Designing a nanobody against a CoA-binding domain

The starting design is a nanobody that sits with all three of its binding loops, the CDRs, against a CoA-binding domain-containing protein from unclassified Bdellovibrionales. Every structure and outcome described here comes from computational prediction, not from measurement.

Target sequence: MADTHQLIKEVLTRYKKIAVVGLSSDANRPSFGVTRYLIEKGYDVVGVNPAEKTILERPCYESIDKVPAPLEIVDVFRNPKFVPDLVERLISLRPKVLWLQEGVGHPEAEKKARDAGIEVISNRCILKEHMRLIRD

Starting nanobody: QVKLQQSGGGLVQPGGSLRLSCAASESSSYIIKMGWYRQAPGNQRELVATIAFFVYTEYADSVKGRFTISRDNAKNTVYLQMNNLEPGDTAVYYCNLLIARNYDDPKDYWGQGTQVTVSS

Computed backbone of the complex, before any changes:
Amino acid sequence: MADTHQLIKEVLTRYKKIAVVGLSSDANRPSFGVTRYLIEKGYDVVGVNPAEKTILERPCYESIDKVPAPLEIVDVFRNPKFVPDLVERLISLRPKVLWLQEGVGHPEAEKKARDAGIEVISNRCILKEHMRLIRD
Amino acid sequence: QVKLQQSGGGLVQPGGSLRLSCAASESSSYIIKMGWYRQAPGNQRELVATIAFFVYTEYADSVKGRFTISRDNAKNTVYLQMNNLEPGDTAVYYCNLLIARNYDDPKDYWGQGTQVTVSS
């Protein structure tokens, strides 16, 4: 079995493009602070939020289908009940990684994504993992 | 239900130092911001310092350069190091903790308050 910490470190080192699904302009939401952090660390971050065109001076797209290719990391802050529909779209879009933030897990949808060849990281905060595993 | 336990206040002479502590009762995957507020008699409660997402600090202008906020994540504890204290820093200091999940409204929790007195 691959070492989960080594896998996460590899993901955060190899990939630079991150689509944040459920990005909010409300500074009291986890998606805002996490996205700010990722931008400051040099990642190429965009949002997926149908209500906004720009957040943190980055483009927001109305759906994951509208994000320009290639998709690398898809980082998700939505209620878990929305993960199955997202995964249905991701199967054809073929991102490298589906990253489900803390409390966003959906075991059946995660299995479906993995069976389609998508790397799945679940129930982890990408900011916390980056702080722990990645040096400046 | 999260409870906050504060310690570290007291009486100090001008120019002195104090360190305030505030420990959360539970493991707290969803704590996104911790902070300190203060209230002197007859005044509104005011922000002193916050730390958000482990890294983003904000300070009131009146305390910049003198106070430092820090967080020990393993202990779910936030600290306020107060140096070069002035009589104007006399107040009850409250710690605050903001819990937010990805799809719920944020909730604030408050400590019981700790008196800091800087007397000439």

Residues are numbered sequentially along each chain, not by an antibody scheme. In CDR1, the backbone of S29 hydrogen-bonds to target K128, Y30 rests against target E102, and I32 meets target N28. CDR2 covers a helical surface: F53 lies on target P30 and G33, F54 on target L127, K128 and M131, and Y56 beside target R36, Y37 and E40. CDR3 mostly follows the target's loops, around N28 and R29 and from F77 to P80. This is the first working design, and each variant is made from, and compared with, the working design of the moment.

What happens with Y to R at position 30, F to K at position 53 and D to E at position 105? The variant scores far below the working design and has no reliable placement on the target. The rings that met target E102, P30 and G33 give way to positive charges, while the acid paired with target R29 grows longer. Lost aromatic packing is a plausible cause, but the mutations cannot be judged separately.

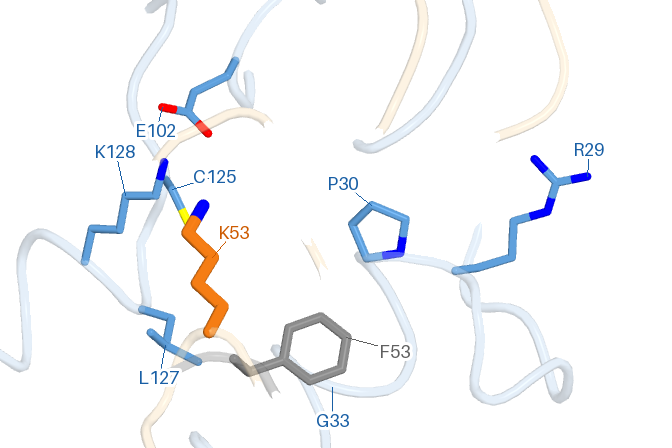
F to K at position 53 on the earlier pose, near target P30 and G33, with the old side chain gray, the new one orange and target residues blue. Dashes in these pictures mark polar contacts in a single prediction; a bond that most other predictions lack is treated as absent in the text.

How about F to L at position 54, R to Q at position 101 and N to K at position 102? The calculation strongly disfavors them and finds no convincing pose. Leucine offers target L127 and M131 less surface than phenylalanine. Binder N102 touched target F77 and hydrogen-bonded to the backbone of target E102, a role the longer lysine may not fill. Binder R101 only grazed the target.

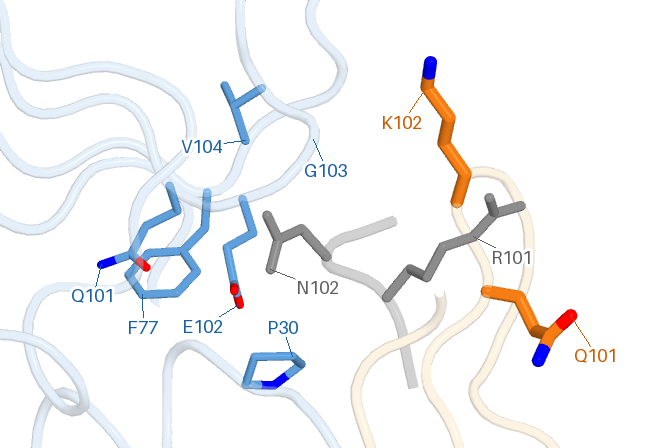
N to K at position 102 and R to Q at position 101 on the earlier pose, near target P30, F77 and E102.

What does Y to W at position 56 do alone? It scores about level with the working design and is not kept. Tryptophan preserves the hydrogen bond to target E40 and spreads over target G33 and Y37, but gives up the bond to the Y37 backbone. The gain and loss may cancel.

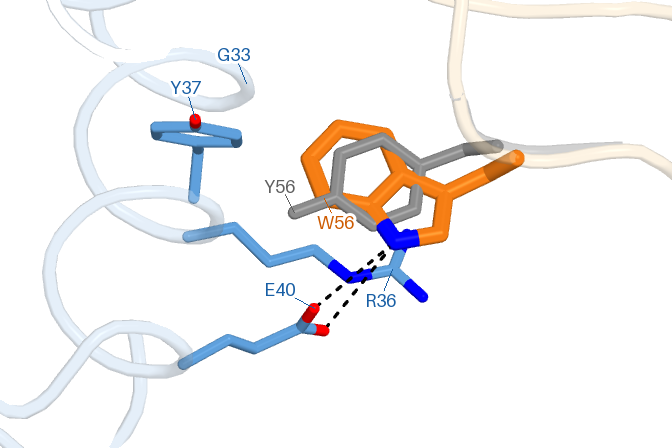
Y to W at position 56, with target G33, R36, Y37 and E40.

What follows from K to D at position 33, Y to N at position 103 and P to R at position 106? This variant falls far below the working design, with no dependable pose. It removes the ring that lay along target R78, N79 and P80, replaces the proline against target N28, and reverses a charge near that same asparagine. Lost packing or a looser CDR3 could be responsible.

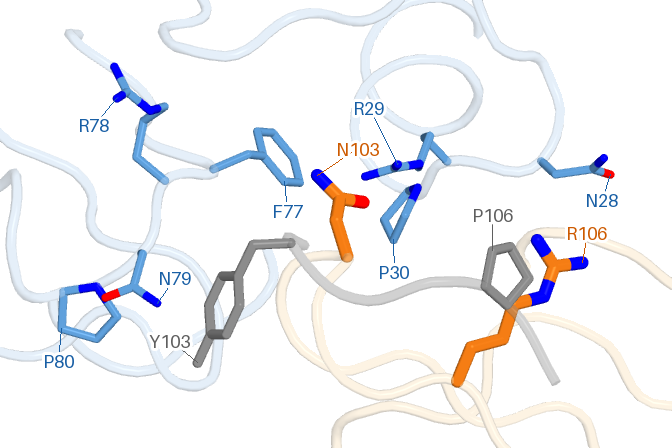
Y to N at position 103 and P to R at position 106, with target N28, R78, N79 and P80.

Suppose CDR2 takes F to D at position 53, F to Y at position 54 and Y to W at position 56? The calculation favors this variant, and all three mutations enter the working design. Binder D53 touches target G33 but leaves target P30, Y54 retains the contacts of phenylalanine, and W56 leans on target R36.

Elsewhere, binder Y30 gains target P30, V34 and C125, a largely nonpolar patch suited to a ring, while binder L98 and N102 lose their packing on target N28 and F77. Perhaps the smaller residue at 53 makes room for Y30, although no single mutation can take the credit.

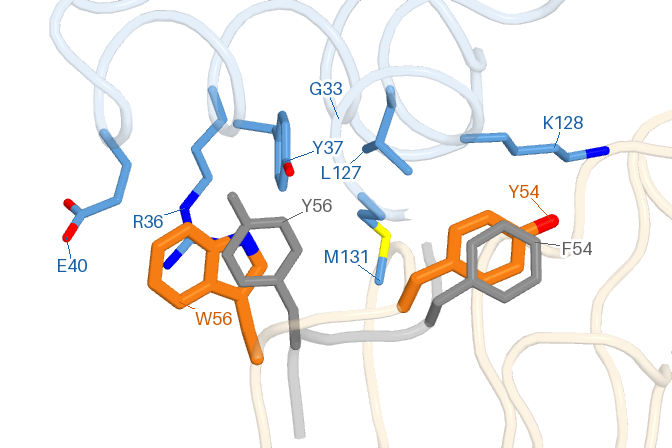
Y to W at position 56 and F to Y at position 54, with target R36, E40, L127, K128 and M131.

Does S to F at position 29 make a difference? It scores above the working design and is carried forward. The hydrogen bond to target K128 persists, as it comes from the binder's backbone. The ring gains no steady contact, so the contacts do not explain the improvement.

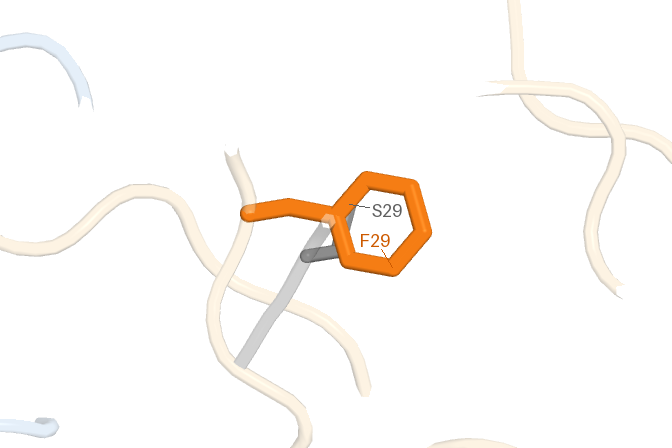
S to F at position 29, with no target residue close enough to be drawn.

What of Y to R at position 54, V to A at position 55 and R to G at position 101? Together they are heavily disfavored, and the nanobody can no longer be placed with confidence. Arginine brings charge to where a ring covered target L127, K128 and M131, and alanine trims a valine that nestled against target Y37 and M131. Both changes plausibly spoil nonpolar packing, while glycine may loosen CDR3.

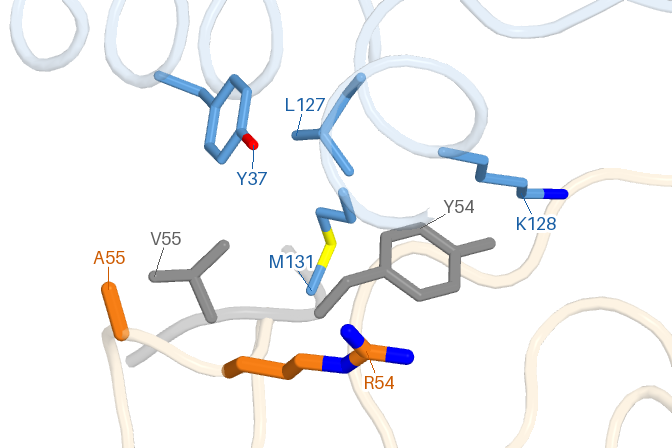
Y to R at position 54 and V to A at position 55 on the earlier pose, with target Y37, L127, K128 and M131.

How does D to E at position 108 fare? The result is essentially unchanged, so D108 stays. Neither acid holds a lasting contact with the target. Other contacts shift to no net benefit: the salt bridge to target R29, for instance, passes from binder D105 to D104.

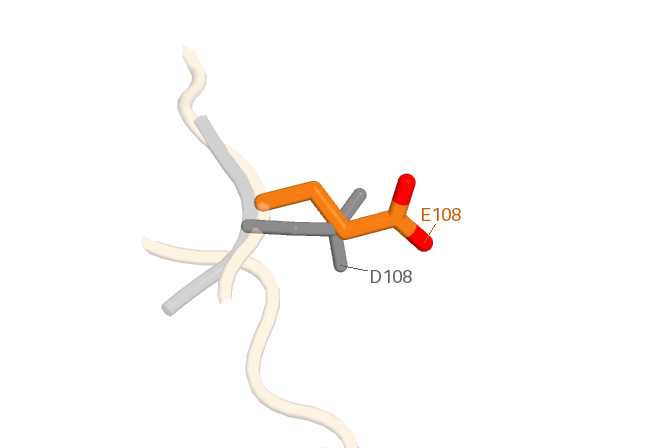
D to E at position 108, with no target residue near enough to show.

What comes of A to I at position 52 with Y to V at position 103? The pair is favored by the calculation and joins the working design. Position 52 has no steady target contact before or after. Binder Y103 had reached target R78, N79, P80 and G103, with a backbone hydrogen bond to target R29, whereas valine keeps only R78. The gain is not evident from these contacts; either mutation might act through loop shape.

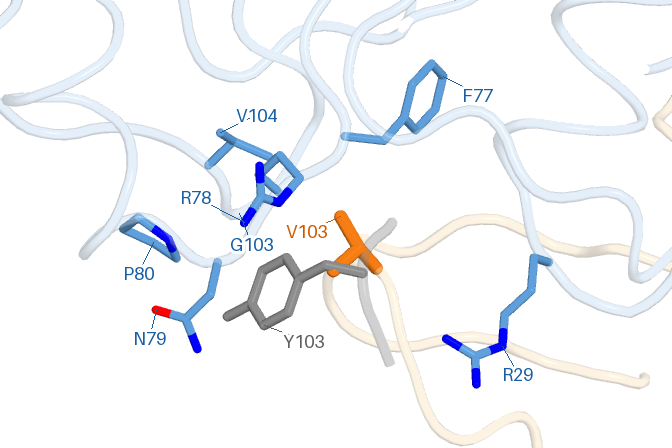
Y to V at position 103, with target R29, R78, N79 and P80.

And Y to W at position 30 with D to S at position 104? This variant scores far below the working design and yields no trustworthy pose. Binder Y30 was seated on target P30, V34 and C125, where tryptophan may be too bulky. Binder D104 only brushed target R29, though losing its charge could also matter.

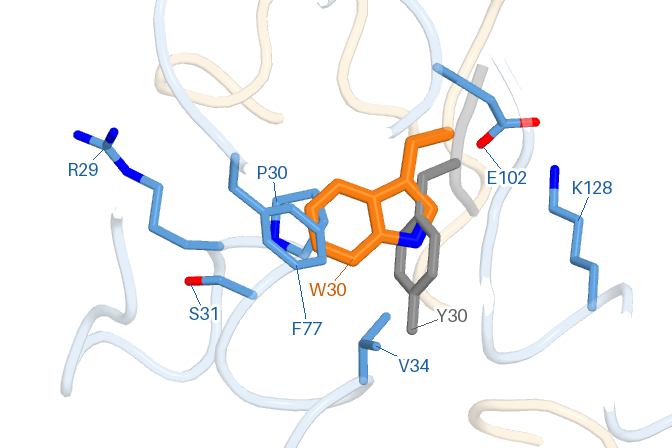
Y to W at position 30 on the earlier pose, near target P30, V34 and E102.

What if D to F at position 53 and W to Y at position 56 restore the starting residues? The calculation strongly disfavors the return. Binder F53 adds target F32 to the contact with G33, while Y56 keeps target R36 and hydrogen-bonds to target E40 but loses the packing that W56 by now has on target Y37 and E40. Since tyrosine and tryptophan were about equal at 56 earlier, suspicion falls on the ring at 53, though that comparison had a different background.

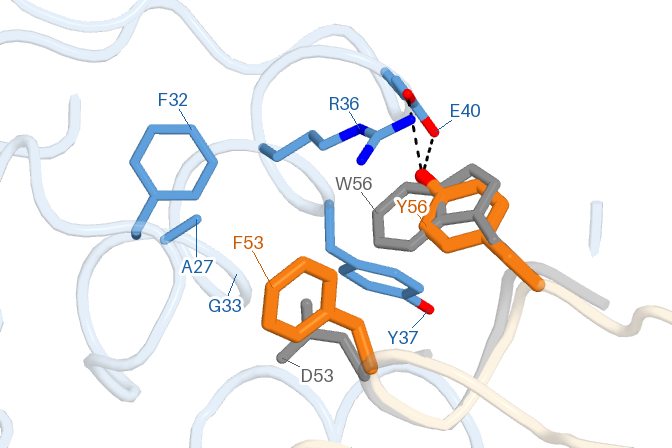
W to Y at position 56 and D to F at position 53, with target F32, G33, R36, Y37 and E40.

Where do L to A at position 98 and P to F at position 106 lead? They score below the working design. Alanine loses leucine's faint touch on target N28, while phenylalanine lies against N28 as proline did. So small a change in contacts leaves the decline unexplained.

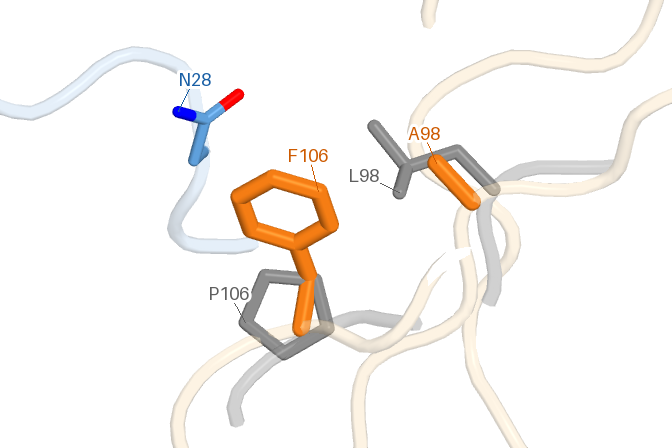
P to F at position 106 and L to A at position 98, beside target N28.

How do the same sites respond to L to K at position 98 and P to V at position 106? The variant roughly ties with the working design and is not adopted. Both new residues merely skim target N28, which suggests that close packing from these positions is not essential.

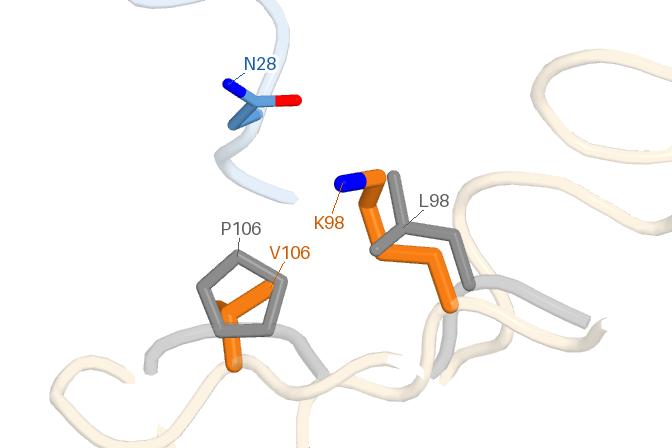
P to V at position 106 and L to K at position 98, beside target N28.

What is the effect of F to N at position 29, Y to Q at position 54 and W to N at position 56? The variant is strongly disfavored, and its placement is uncertain. Binder Y54 had covered target L127, K128 and M131 and hydrogen-bonded to K128, while W56 lay across target R36, Y37 and E40. Amides can form hydrogen bonds but probably cannot replace those broad ring faces. The earlier benefit of F29 may be lost too.

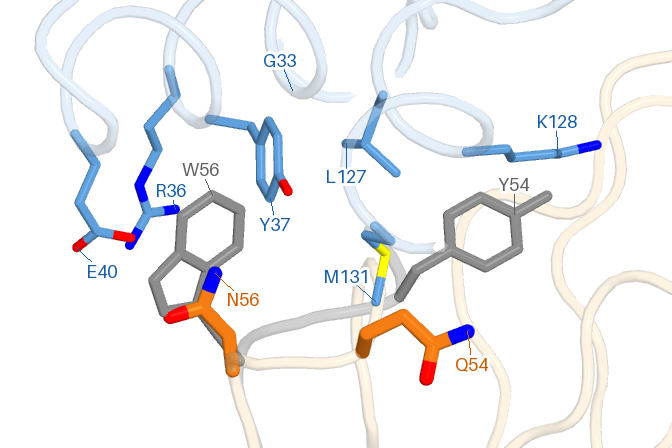
W to N at position 56 and Y to Q at position 54 on the earlier pose, with target R36, Y37, E40, L127 and M131.

What about D to Y at position 53 with V to P at position 103? It scores far below the working design. Binder Y53 stays on target G33 and adds a hydrogen bond to the backbone of target A27, while P103 trades packing on target R78 for a backbone hydrogen bond to target R29. New hydrogen bonds thus guarantee nothing. A ring at 53 again accompanies a large drop, although proline may share the blame.

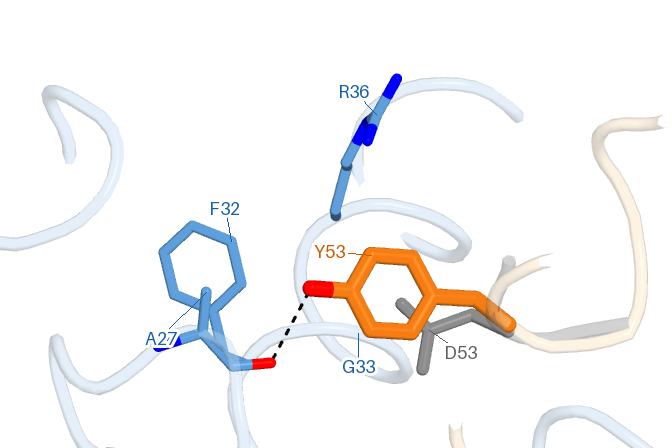
D to Y at position 53, with target A27, F32, G33 and R36.

How does the design take Y to N at position 30 and P to I at position 106? The calculation disfavors this by a wide margin and settles on no clear pose. Asparagine is small and polar, an unlikely substitute for the ring on target P30, V34 and C125. Because a variant with valine at 106, beside target N28, was tolerated, the loss of binder Y30 seems the likelier cause.

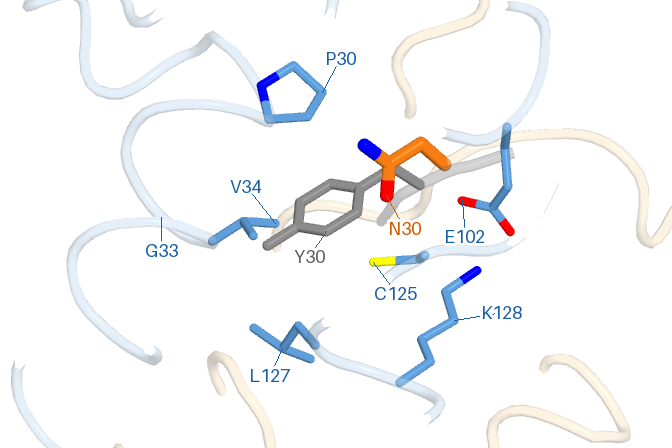
Y to N at position 30 on the earlier pose, with target P30, V34 and C125.

The best design overall carries S to F at position 29, A to I at 52, F to D at 53, F to Y at 54, Y to W at 56 and Y to V at 103. It scores far above the start, and its interface is predicted with confidence.

Final nanobody: QVKLQQSGGGLVQPGGSLRLSCAASESSFYIIKMGWYRQAPGNQRELVATIIDYVWTEYADSVKGRFTISRDNAKNTVYLQMNNLEPGDTAVYYCNLLIARNVDDPKDYWGQGTQVTVSS

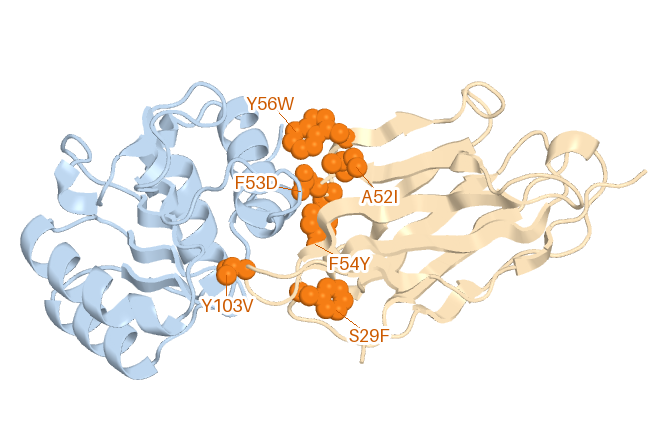
The whole final complex, with the target pale blue, the binder pale orange and side chains that differ from the start as orange spheres.

Against this target, the predictions favor a binder that lays aromatic rings on and beside the helices: tyrosine at 30 on target P30, V34 and C125, a ring at 54 on target L127, K128 and M131, and tryptophan or possibly tyrosine at 56 by target R36, Y37 and E40. Between the last two, valine at 55 meets target Y37 and M131. The favored design also has a small aspartate at 53 facing target G33, and a compact valine at 103 on target R78, the latter tested only together with isoleucine at 52. Phenylalanine is preferred to serine at 29, though the contact there is through the backbone. Binder positions 98, 106 and 108 allow some variation.

The predictions disfavor variants that put charged or amide side chains in place of the rings at 30, 54 and 56, enlarge 30 to tryptophan, shrink 55, or return a ring to 53. Those warnings all come from combined mutations, so they are firmest where the pattern repeats: keep tyrosine at 30, keep a ring at 54, and avoid bulk at 53.